User: My target is an HTH arsR-type domain-containing protein: MKSAFYRDRDSAGTAAEKLKVFAQPQRLMILSCLLRGERTVAEIGEATEIAQPALSQQLGELRRANLVQTRKEAKQVWYQLADNEVAICVRTMESIFGGVGKIEDILMPAKPVVDRPRPSGVAGFARVLD

My starting nanobody is: QVQLQESGGGLVQAGGSLRLSCAASGNTKNVFHMGWYRQAPGKERELVASITVLGNTAYADSVKGRFTISRDNAKNTVYLQMNSLKPEDTAVYYCAASERYTNSSGILYLEDVSYWGQGTQVTVSS

Predicted complex (target, then binder):
């Protein structure tokens, strides 16, 4: 983006349309769930308590808006945030509106984590992460 | 379609410091995890430190408190500041990146690595 929104109505209009996709409670819940890492449809449903068919409808809307992406593995469909910019955006919204973390932490070096790496080659295809 | 370029390796005396850099280029929009693995002769490749696009970090116990990983998202570059180096830190250090966003704890699991750098030698003399 080479122009600030105040100088570029078309760019601001495009951004406004994408922001409208975020402005739905169930979509924010799904995106927050995926901020913790990729999940299957069943895992998203359990974490958010969004029932079918609403869950599938919201996932479809998010995918069409390029806010999530999918992959198939072991006969399941996995969802994750579409890209780095979406991840930062969702984290920022959660920080500002949800009171989780500070916006400065996104722009600053991360605090150390003491987790040990797990061994390579463990049956990771069906392993639940987090 | 993502290339990783390491720099900053070399020879250093025990107790010294080095700073490794790894710049990611190409289609980097999906590079969610970046980090460093190392491999000493005769040993398996092991995670040293990793960081997510959101800044969550993980460290191997053997380097905690001595090494610091950081990430510049605008430059798609990850840095490893290595202080208080020991001879057992001698290894080839590989930059690693993943296009899978599998966790928010910061851990870059070996099976999730999508891209590797060529490696840079770090040698710590006693």
């Amino acid at each position: 983006m080479k122009s600030a929104f105040y100088r570029d109505r078309d760019s601001a209009g495009t951004a406004a349309e994408k922001l409208k996709v975020f402005a739905q409670p169930q979509r924010l819940m799904i995106l927050s769930c995926l901020l913790r890492g990729e999940r299957t449809v069943a895992e998203i449903g359990e974490a958010t308590e969004i029932a079918q068919p609403a869950l599938s409808q919201q996932l479809g809307e998010l995918r069409r808006a390029n806010l999530v992406q999918t992959r198939k593995e072991a006969k399941q469909v996995w969802y994750q945030l579409a890209d780095n910019e979406v991840a930062i955006c969702v984290r920022t919204m959660e920080s500002i509106f949800g009171g989780v973390g500070k916006i400065e932490d996104i722009l600053m070096p991360a605090k150390p984590v003491v987790d040990r790496p797990r061994p390579s080659g463990v049956a990771g295809f069906a392993r639940v992460l987090d | 379609q993502v290339q990783l370029q390491e720099s900053g390796g070399g020879l250093v005396q025990a107790g010294g410091s080095l700073r490794l850099s790894c710049a990611a280029s190409g289609n980097t929009k999906n590079v969610f995890h970046m980090g460093w693995y190392r491999q000493a002769p005769g040993k398996e490749r092991e995670l040293v430190a990793s960081i997510t696009v959101l800044g969550n970090t993980a460290y191997a116990d053997s380097v905690k408190g001595r090494f610091t990983i950081s990430r510049d998202n605008a430059k798609n570059t990850v840095y490893l500041q290595m202080n208080s180096l020991k001879p057992e830190d001698t290894a080839v250090y590989y930059c690693a990146a993943s296009e899978r966003y599998t966790n928010s704890s910061g851990i870059l699991y070996l099976e999730d690595v999508s891209y590797w750098g060529q490696g840079t030698q770090v040698t710590v003399s006693s």

How does it sit?

Reply: All structures and binding changes here are computed predictions, not observations. Numbering is sequential along each chain, without an antibody scheme.

In CDR1, the backbones of Thr28, Lys29 and Val31 hydrogen-bond to target Asn84, Asn30 bonds to target Gln69, and Phe32 rests against target Asp83. CDR2's Val53 and Leu54 cover a helical patch around target Ile88. CDR3 reaches target Leu35 through Glu38, and Gln80.

User: Describe how Glu99Ser/Asp112Ser binds compared with the start.

Reply: It is predicted to bind more tightly and becomes the current lead. Position 99 keeps its backbone hydrogen bond to target Gln80, while 112 has no stable contact before or after. The pose shifts, and binder Thr102 stops packing against target Glu38. The contacts don't explain the gain, though shedding negative charge may suit a site containing acidic residues.

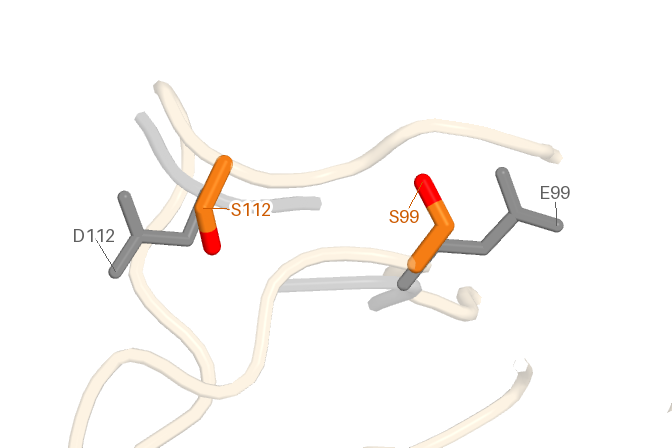
Glu99Ser/Asp112Ser, with old side chains gray and new ones orange; target residues, otherwise blue, are too distant to appear. Each close-up shows one of several predicted models, with close polar atoms joined by dashes; the description keeps to bonds found in a majority of the models.

User: With Lys29Leu/Tyr109Trp, is binding tightened or loosened?

Reply: Greatly loosened, by the look of the prediction. Lys29 lies against target Asp83 and bonds through its backbone to Asn84, while Tyr109 meets target Phe125 and Ala126. The variant cannot be placed reliably, so its contacts are unknown.

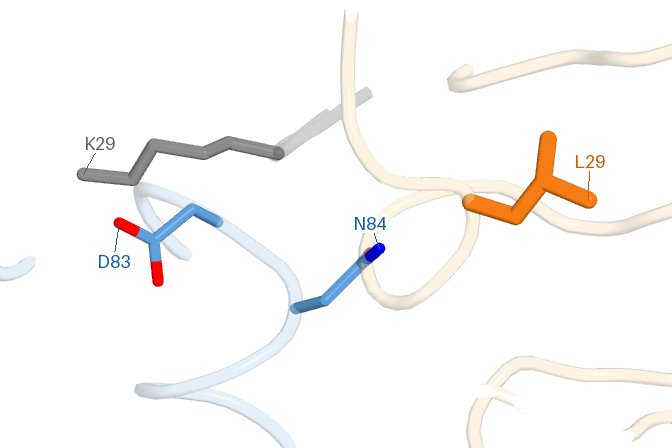
Lys29Leu overlaid on the earlier pose, beside target Asp83 and Asn84.

User: Could Phe32Ile/Asn103Val give a tighter hold?

Reply: No, a much looser hold is predicted, with no dependable pose. Phe32 leans on target Asp83, whereas Asn103 only grazes target Arg36 and Gly37. Isoleucine may replace a flat ring poorly, but neither mutation is tested alone.

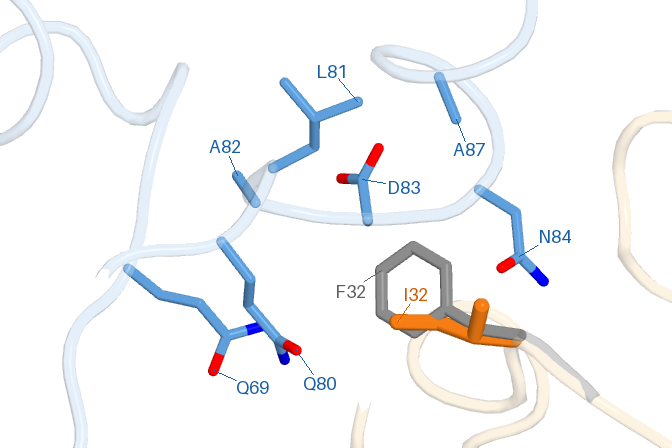
Phe32Ile overlaid on the earlier pose, near target Gln80, Asp83 and Asn84.

User: Will the target be bound less tightly after Asn30Phe/Val53Asn?

Reply: Yes, far less tightly, the prediction says, and the placement is uncertain. Phenylalanine cannot reproduce Asn30's hydrogen bond to target Gln69, and asparagine puts a polar group where Val53 meets target Asn84 and Ile88. Either could hurt.

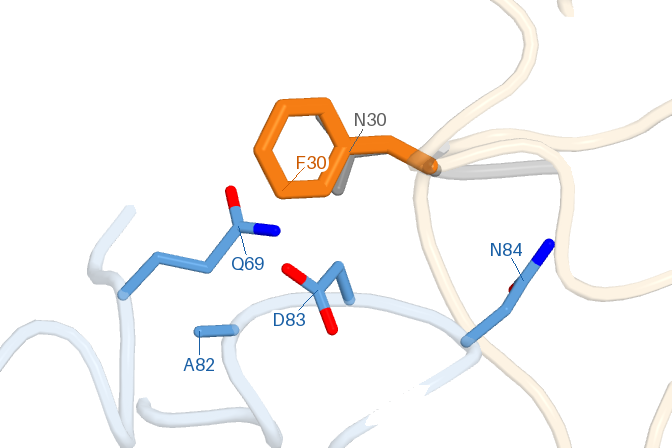
Asn30Phe overlaid on the earlier pose, near target Gln69 and Asp83.

User: Is Val53Ile/Ser104Gly predicted to strengthen or weaken binding?

Reply: Predicted to weaken it greatly. Ile53 still touches target Asn84 and Ile88, and position 104 trades packing against target Arg36 for a backbone hydrogen bond. The pose shifts and binder Leu54 loses target Ala87, perhaps because the larger isoleucine displaces CDR2.

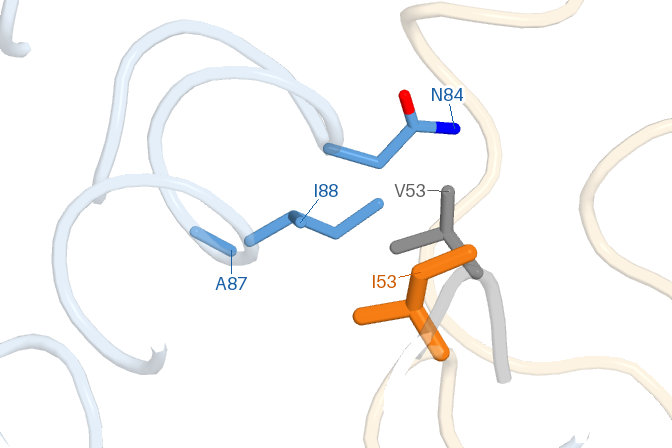
Val53Ile with target Asn84, Ala87 and Ile88.

User: How does Asn30Gln/Leu54Pro compare with the current lead?

Reply: It is predicted to bind far more weakly. Gln30 keeps the hydrogen bond to target Gln69 and adds one to target Ala82's backbone. But where Leu54 nestles among target Leu35, Ala87, Ile88 and Arg91, Pro54, in a shifted pose, merely brushes target Asp105, Ile106 and Pro109. Lost hydrophobic packing plausibly outweighs the extra bond.

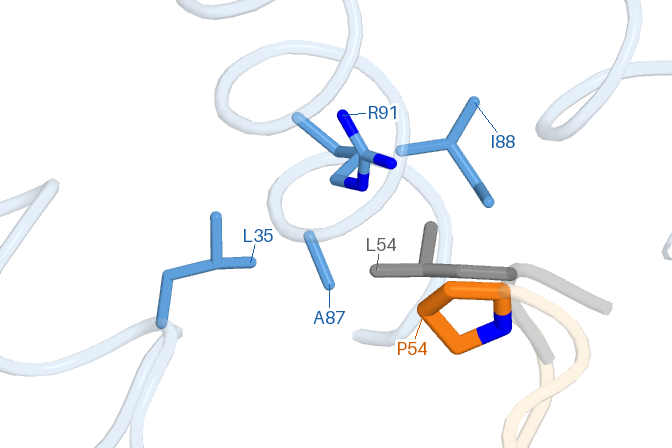
Leu54Pro with target Leu35, Ala87, Ile88 and Arg91.

User: Does Val31Thr/Tyr59His tighten or loosen binding?

Reply: It tightens predicted binding, and both mutations join the current lead. Val31 bonds to target Asn84 through its backbone; threonine, similar in shape, offers a hydroxyl and bonds through its side chain. His59 keeps Tyr59's faint contact with target Asp115 but not Val128. As the pose shifts, binder Asn30 settles against target Asp83 and Lys29 loses one bond to target Asn84. The hydroxyl may help, though its effect isn't isolated.

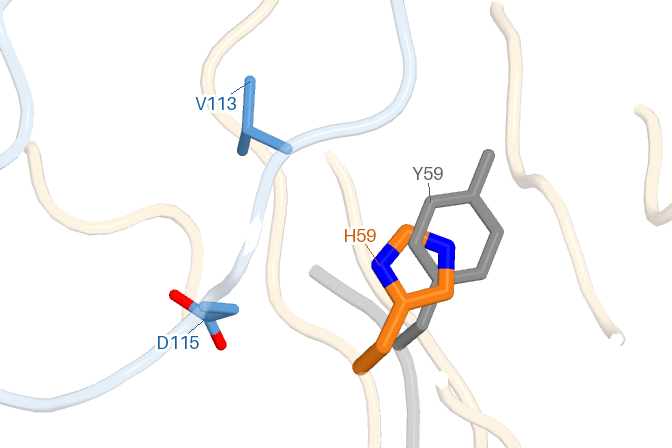
Tyr59His with target Val113 and Asp115.

User: Could Asn30Ala/Thr57Val tighten the hold?

Reply: No, the computed hold is far looser, without a trustworthy pose. Alanine lacks the amide with which Asn30 bonds to target Gln69, and offers target Asp83 less surface. Thr57 only skims target Val113 and Asp115, making position 30 the likelier cause.

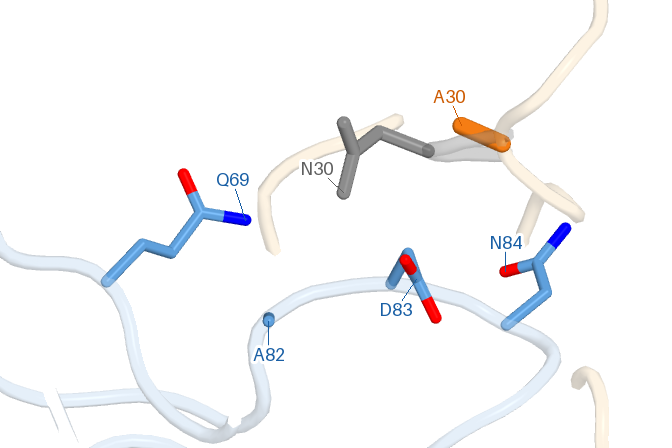
Asn30Ala overlaid on the earlier pose, near target Gln69 and Asp83.

User: Will binding be less tight after His59Arg/Thr102Tyr?

Reply: Yes, much less tight, as modelled. Position 59 loses its light touch on target Asp115, while Tyr102 presses against target Glu38, which threonine only grazes. The binder shifts, parting Lys29 from target Asp83 and Leu54 from target Leu35. A local gain seems to cost contacts elsewhere.

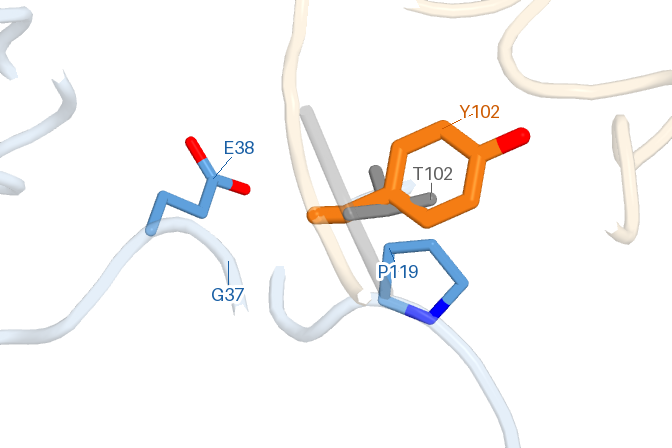
Thr102Tyr with target Gly37, Glu38 and Pro119, the old binder overlaid on the new pose.

User: Should Lys29His/Ser104Asp strengthen or weaken binding?

Reply: It is predicted to weaken it sharply, leaving the pose unresolved. In the current lead, Lys29 adjoins target Asp83, and Ser104 both packs against target Arg36 and bonds to its backbone. Mostly neutral histidine may suit the acidic neighbour less, and aspartate near arginine guarantees no salt bridge.

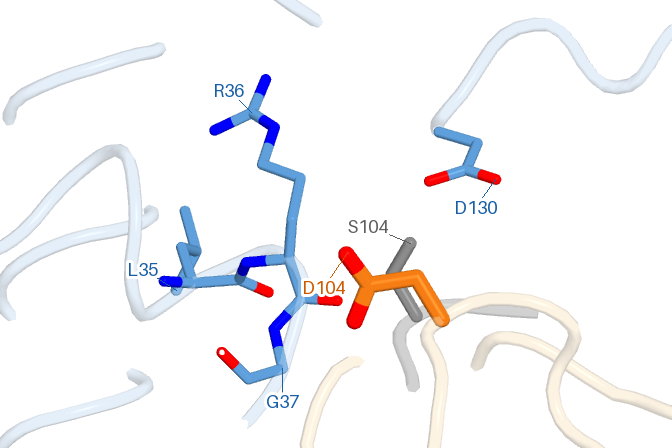
Ser104Asp overlaid on the earlier pose, near target Arg36 and Asp130.

User: Describe how Asn30Asp/Phe32Trp binds relative to the current lead.

Reply: Far more weakly in the prediction, with no reliable placement. Both original residues touch target Asp83, and Asn30 bonds to target Gln69. The new aspartate could be repelled by that acid, and tryptophan could crowd it.

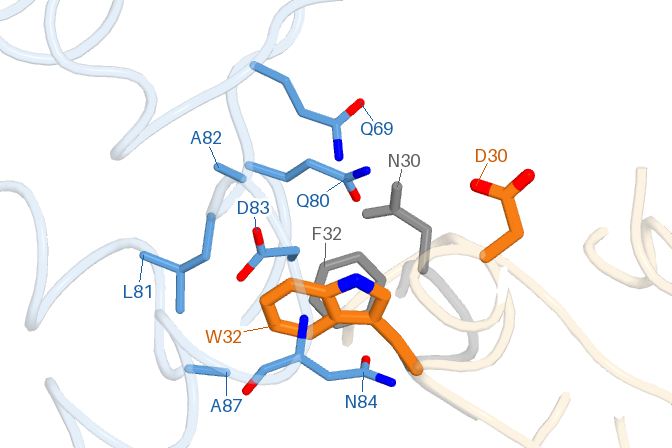
Asn30Asp/Phe32Trp overlaid on the earlier pose, near target Gln69, Asp83 and Asn84.

User: With Thr57Asp/Asn103Ser, is binding tightened or loosened?

Reply: Seemingly neither: predicted binding is similar, so the current lead stays. Position 57 loses its glancing contacts with target Val113 and Asp115, while 103 still brushes target Arg36 and Gly37. In the shifted pose, binder Lys29 exchanges packing against target Asp83 for another bond to Asn84. Both mutated positions look peripheral.

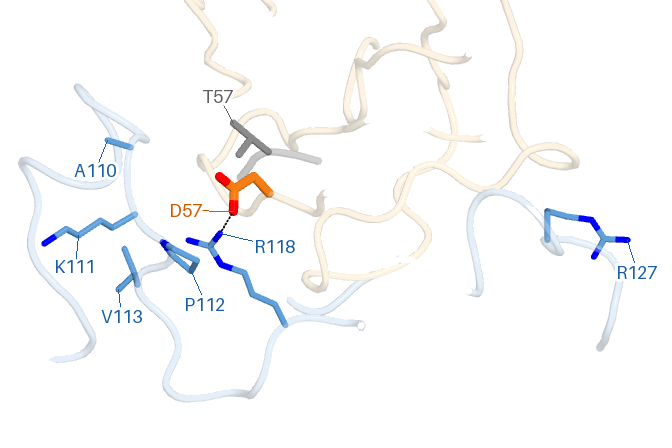
Thr57Asp with target Lys111, Val113, Arg118 and Arg127.

User: Could Ser99His/Arg100Leu give a firmer grip?

Reply: No, a much looser grip is expected, and no clear pose emerges. Ser99's backbone bonds to target Gln80, and Arg100 forms a salt bridge with target Glu38 while lying against like-charged target Arg71. Leucine removes that possible repulsion but also the bridge, which may matter more; histidine's bulk could contribute.

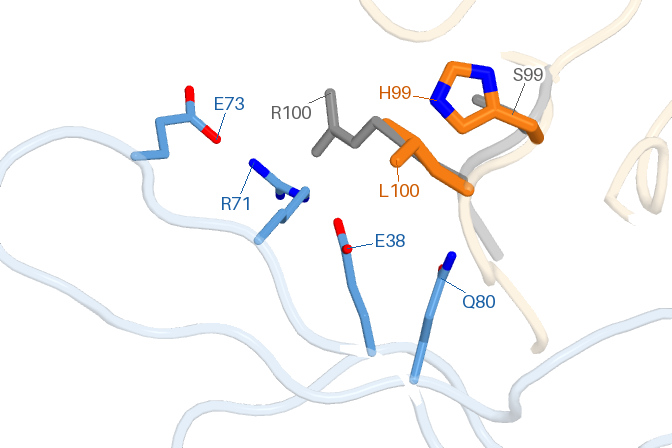
Ser99His/Arg100Leu overlaid on the earlier pose, near target Glu38, Arg71 and Gln80.

User: Will the target be held less tightly after Phe32Arg/Leu54Tyr?

Reply: Yes, far less tightly by prediction, with the new contacts undetermined. Arginine might complement target Asp83 but sacrifices the ring resting there, and tyrosine may be too large for Leu54's niche around target Ile88.

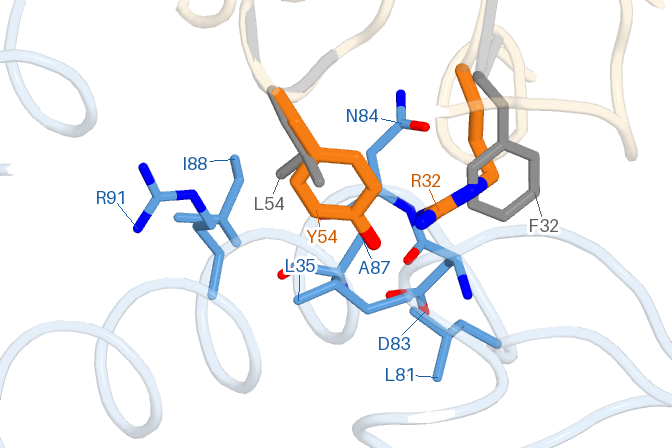
Phe32Arg/Leu54Tyr overlaid on the earlier pose, near target Leu35, Asp83 and Ile88.

User: Is His59Arg/Ser104Ala expected to strengthen or weaken binding?

Reply: Expected to weaken it greatly, with no settled pose. His59 hardly reaches target Asp115, and alanine could in principle keep Ser104's backbone bond to target Arg36, so the contacts explain little. Both variants containing Arg59 fare poorly, which suggests, without proving, that it is unfavourable.

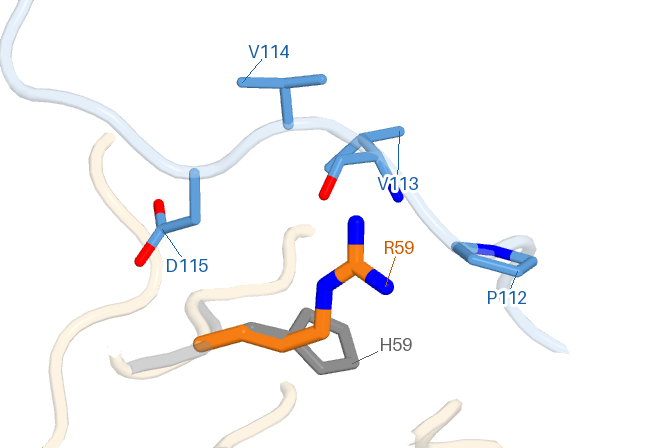
His59Arg overlaid on the earlier pose, near target Val113 and Asp115.

User: How does Thr57Pro/His59Gln compare with the current lead?

Reply: Its modelled binding is much weaker and its placement unclear. The original residues' slight contacts around target Asp115 don't account for this. Proline may distort the backbone supporting CDR2.

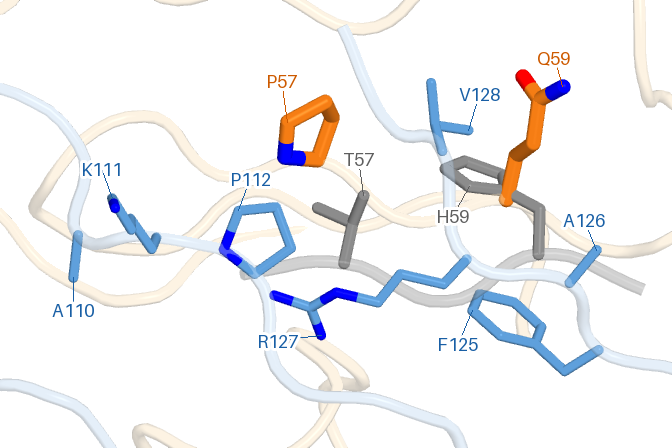
Thr57Pro/His59Gln with target Pro112, Phe125 and Val128.

User: With Lys29Leu/Tyr101Ile, does binding tighten or loosen?

Reply: Predicted binding loosens greatly, and no credible pose results. Tyr101 lies against target Leu35 and Gly37, hydrogen-bonds to that leucine's backbone, and uses its own backbone to bond to target Glu38 and Gln80. Isoleucine lacks its ring and hydroxyl. However, Lys29Leu, which removes the positive charge beside target Asp83, also features in an earlier losing round and may share the blame.

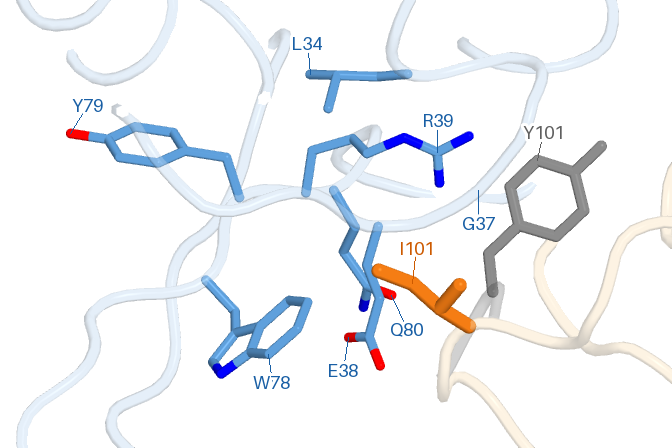
Tyr101Ile overlaid on the earlier pose, near target Gly37, Glu38 and Gln80.

User: Which design comes out best?

Reply: Val31Thr/Tyr59His/Glu99Ser/Asp112Ser, predicted to bind far better than the start, with moderate confidence in its interface.

Its sequence is: QVQLQESGGGLVQAGGSLRLSCAASGNTKNTFHMGWYRQAPGKERELVASITVLGNTAHADSVKGRFTISRDNAKNTVYLQMNSLKPEDTAVYYCAASSRYTNSSGILYLESVSYWGQGTQVTVSS

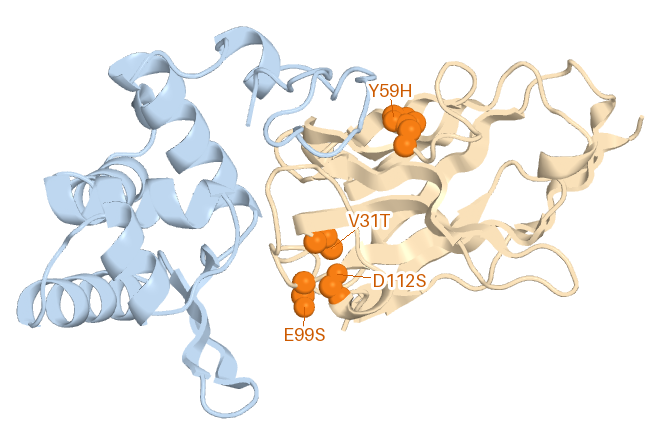
The final complex, with the target pale blue, the binder pale orange and mutated side chains as orange spheres.

User: What does this target want from a binder?

Reply: Since mutations come in pairs, individual preferences are inferences. In CDR1, the predictions favor Lys29 and Phe32 against target Asp83, a small neutral amide at 30 for target Gln69, and threonine at 31 for target Asn84. In CDR2, they favor closely fitting aliphatic side chains, Val53 and Leu54, around target Ile88. In CDR3, they favor Arg100's positive charge for target Glu38, Tyr101's ring and hydroxyl for target Leu35, and small serines at 99 and 104, whose backbones bond to target Gln80 and Arg36.

They disfavor variants that put proline in CDR2 or arginine at 59, add bulk at 53, 54 or 102, place an acid beside target Asp83, or give up the salt bridge.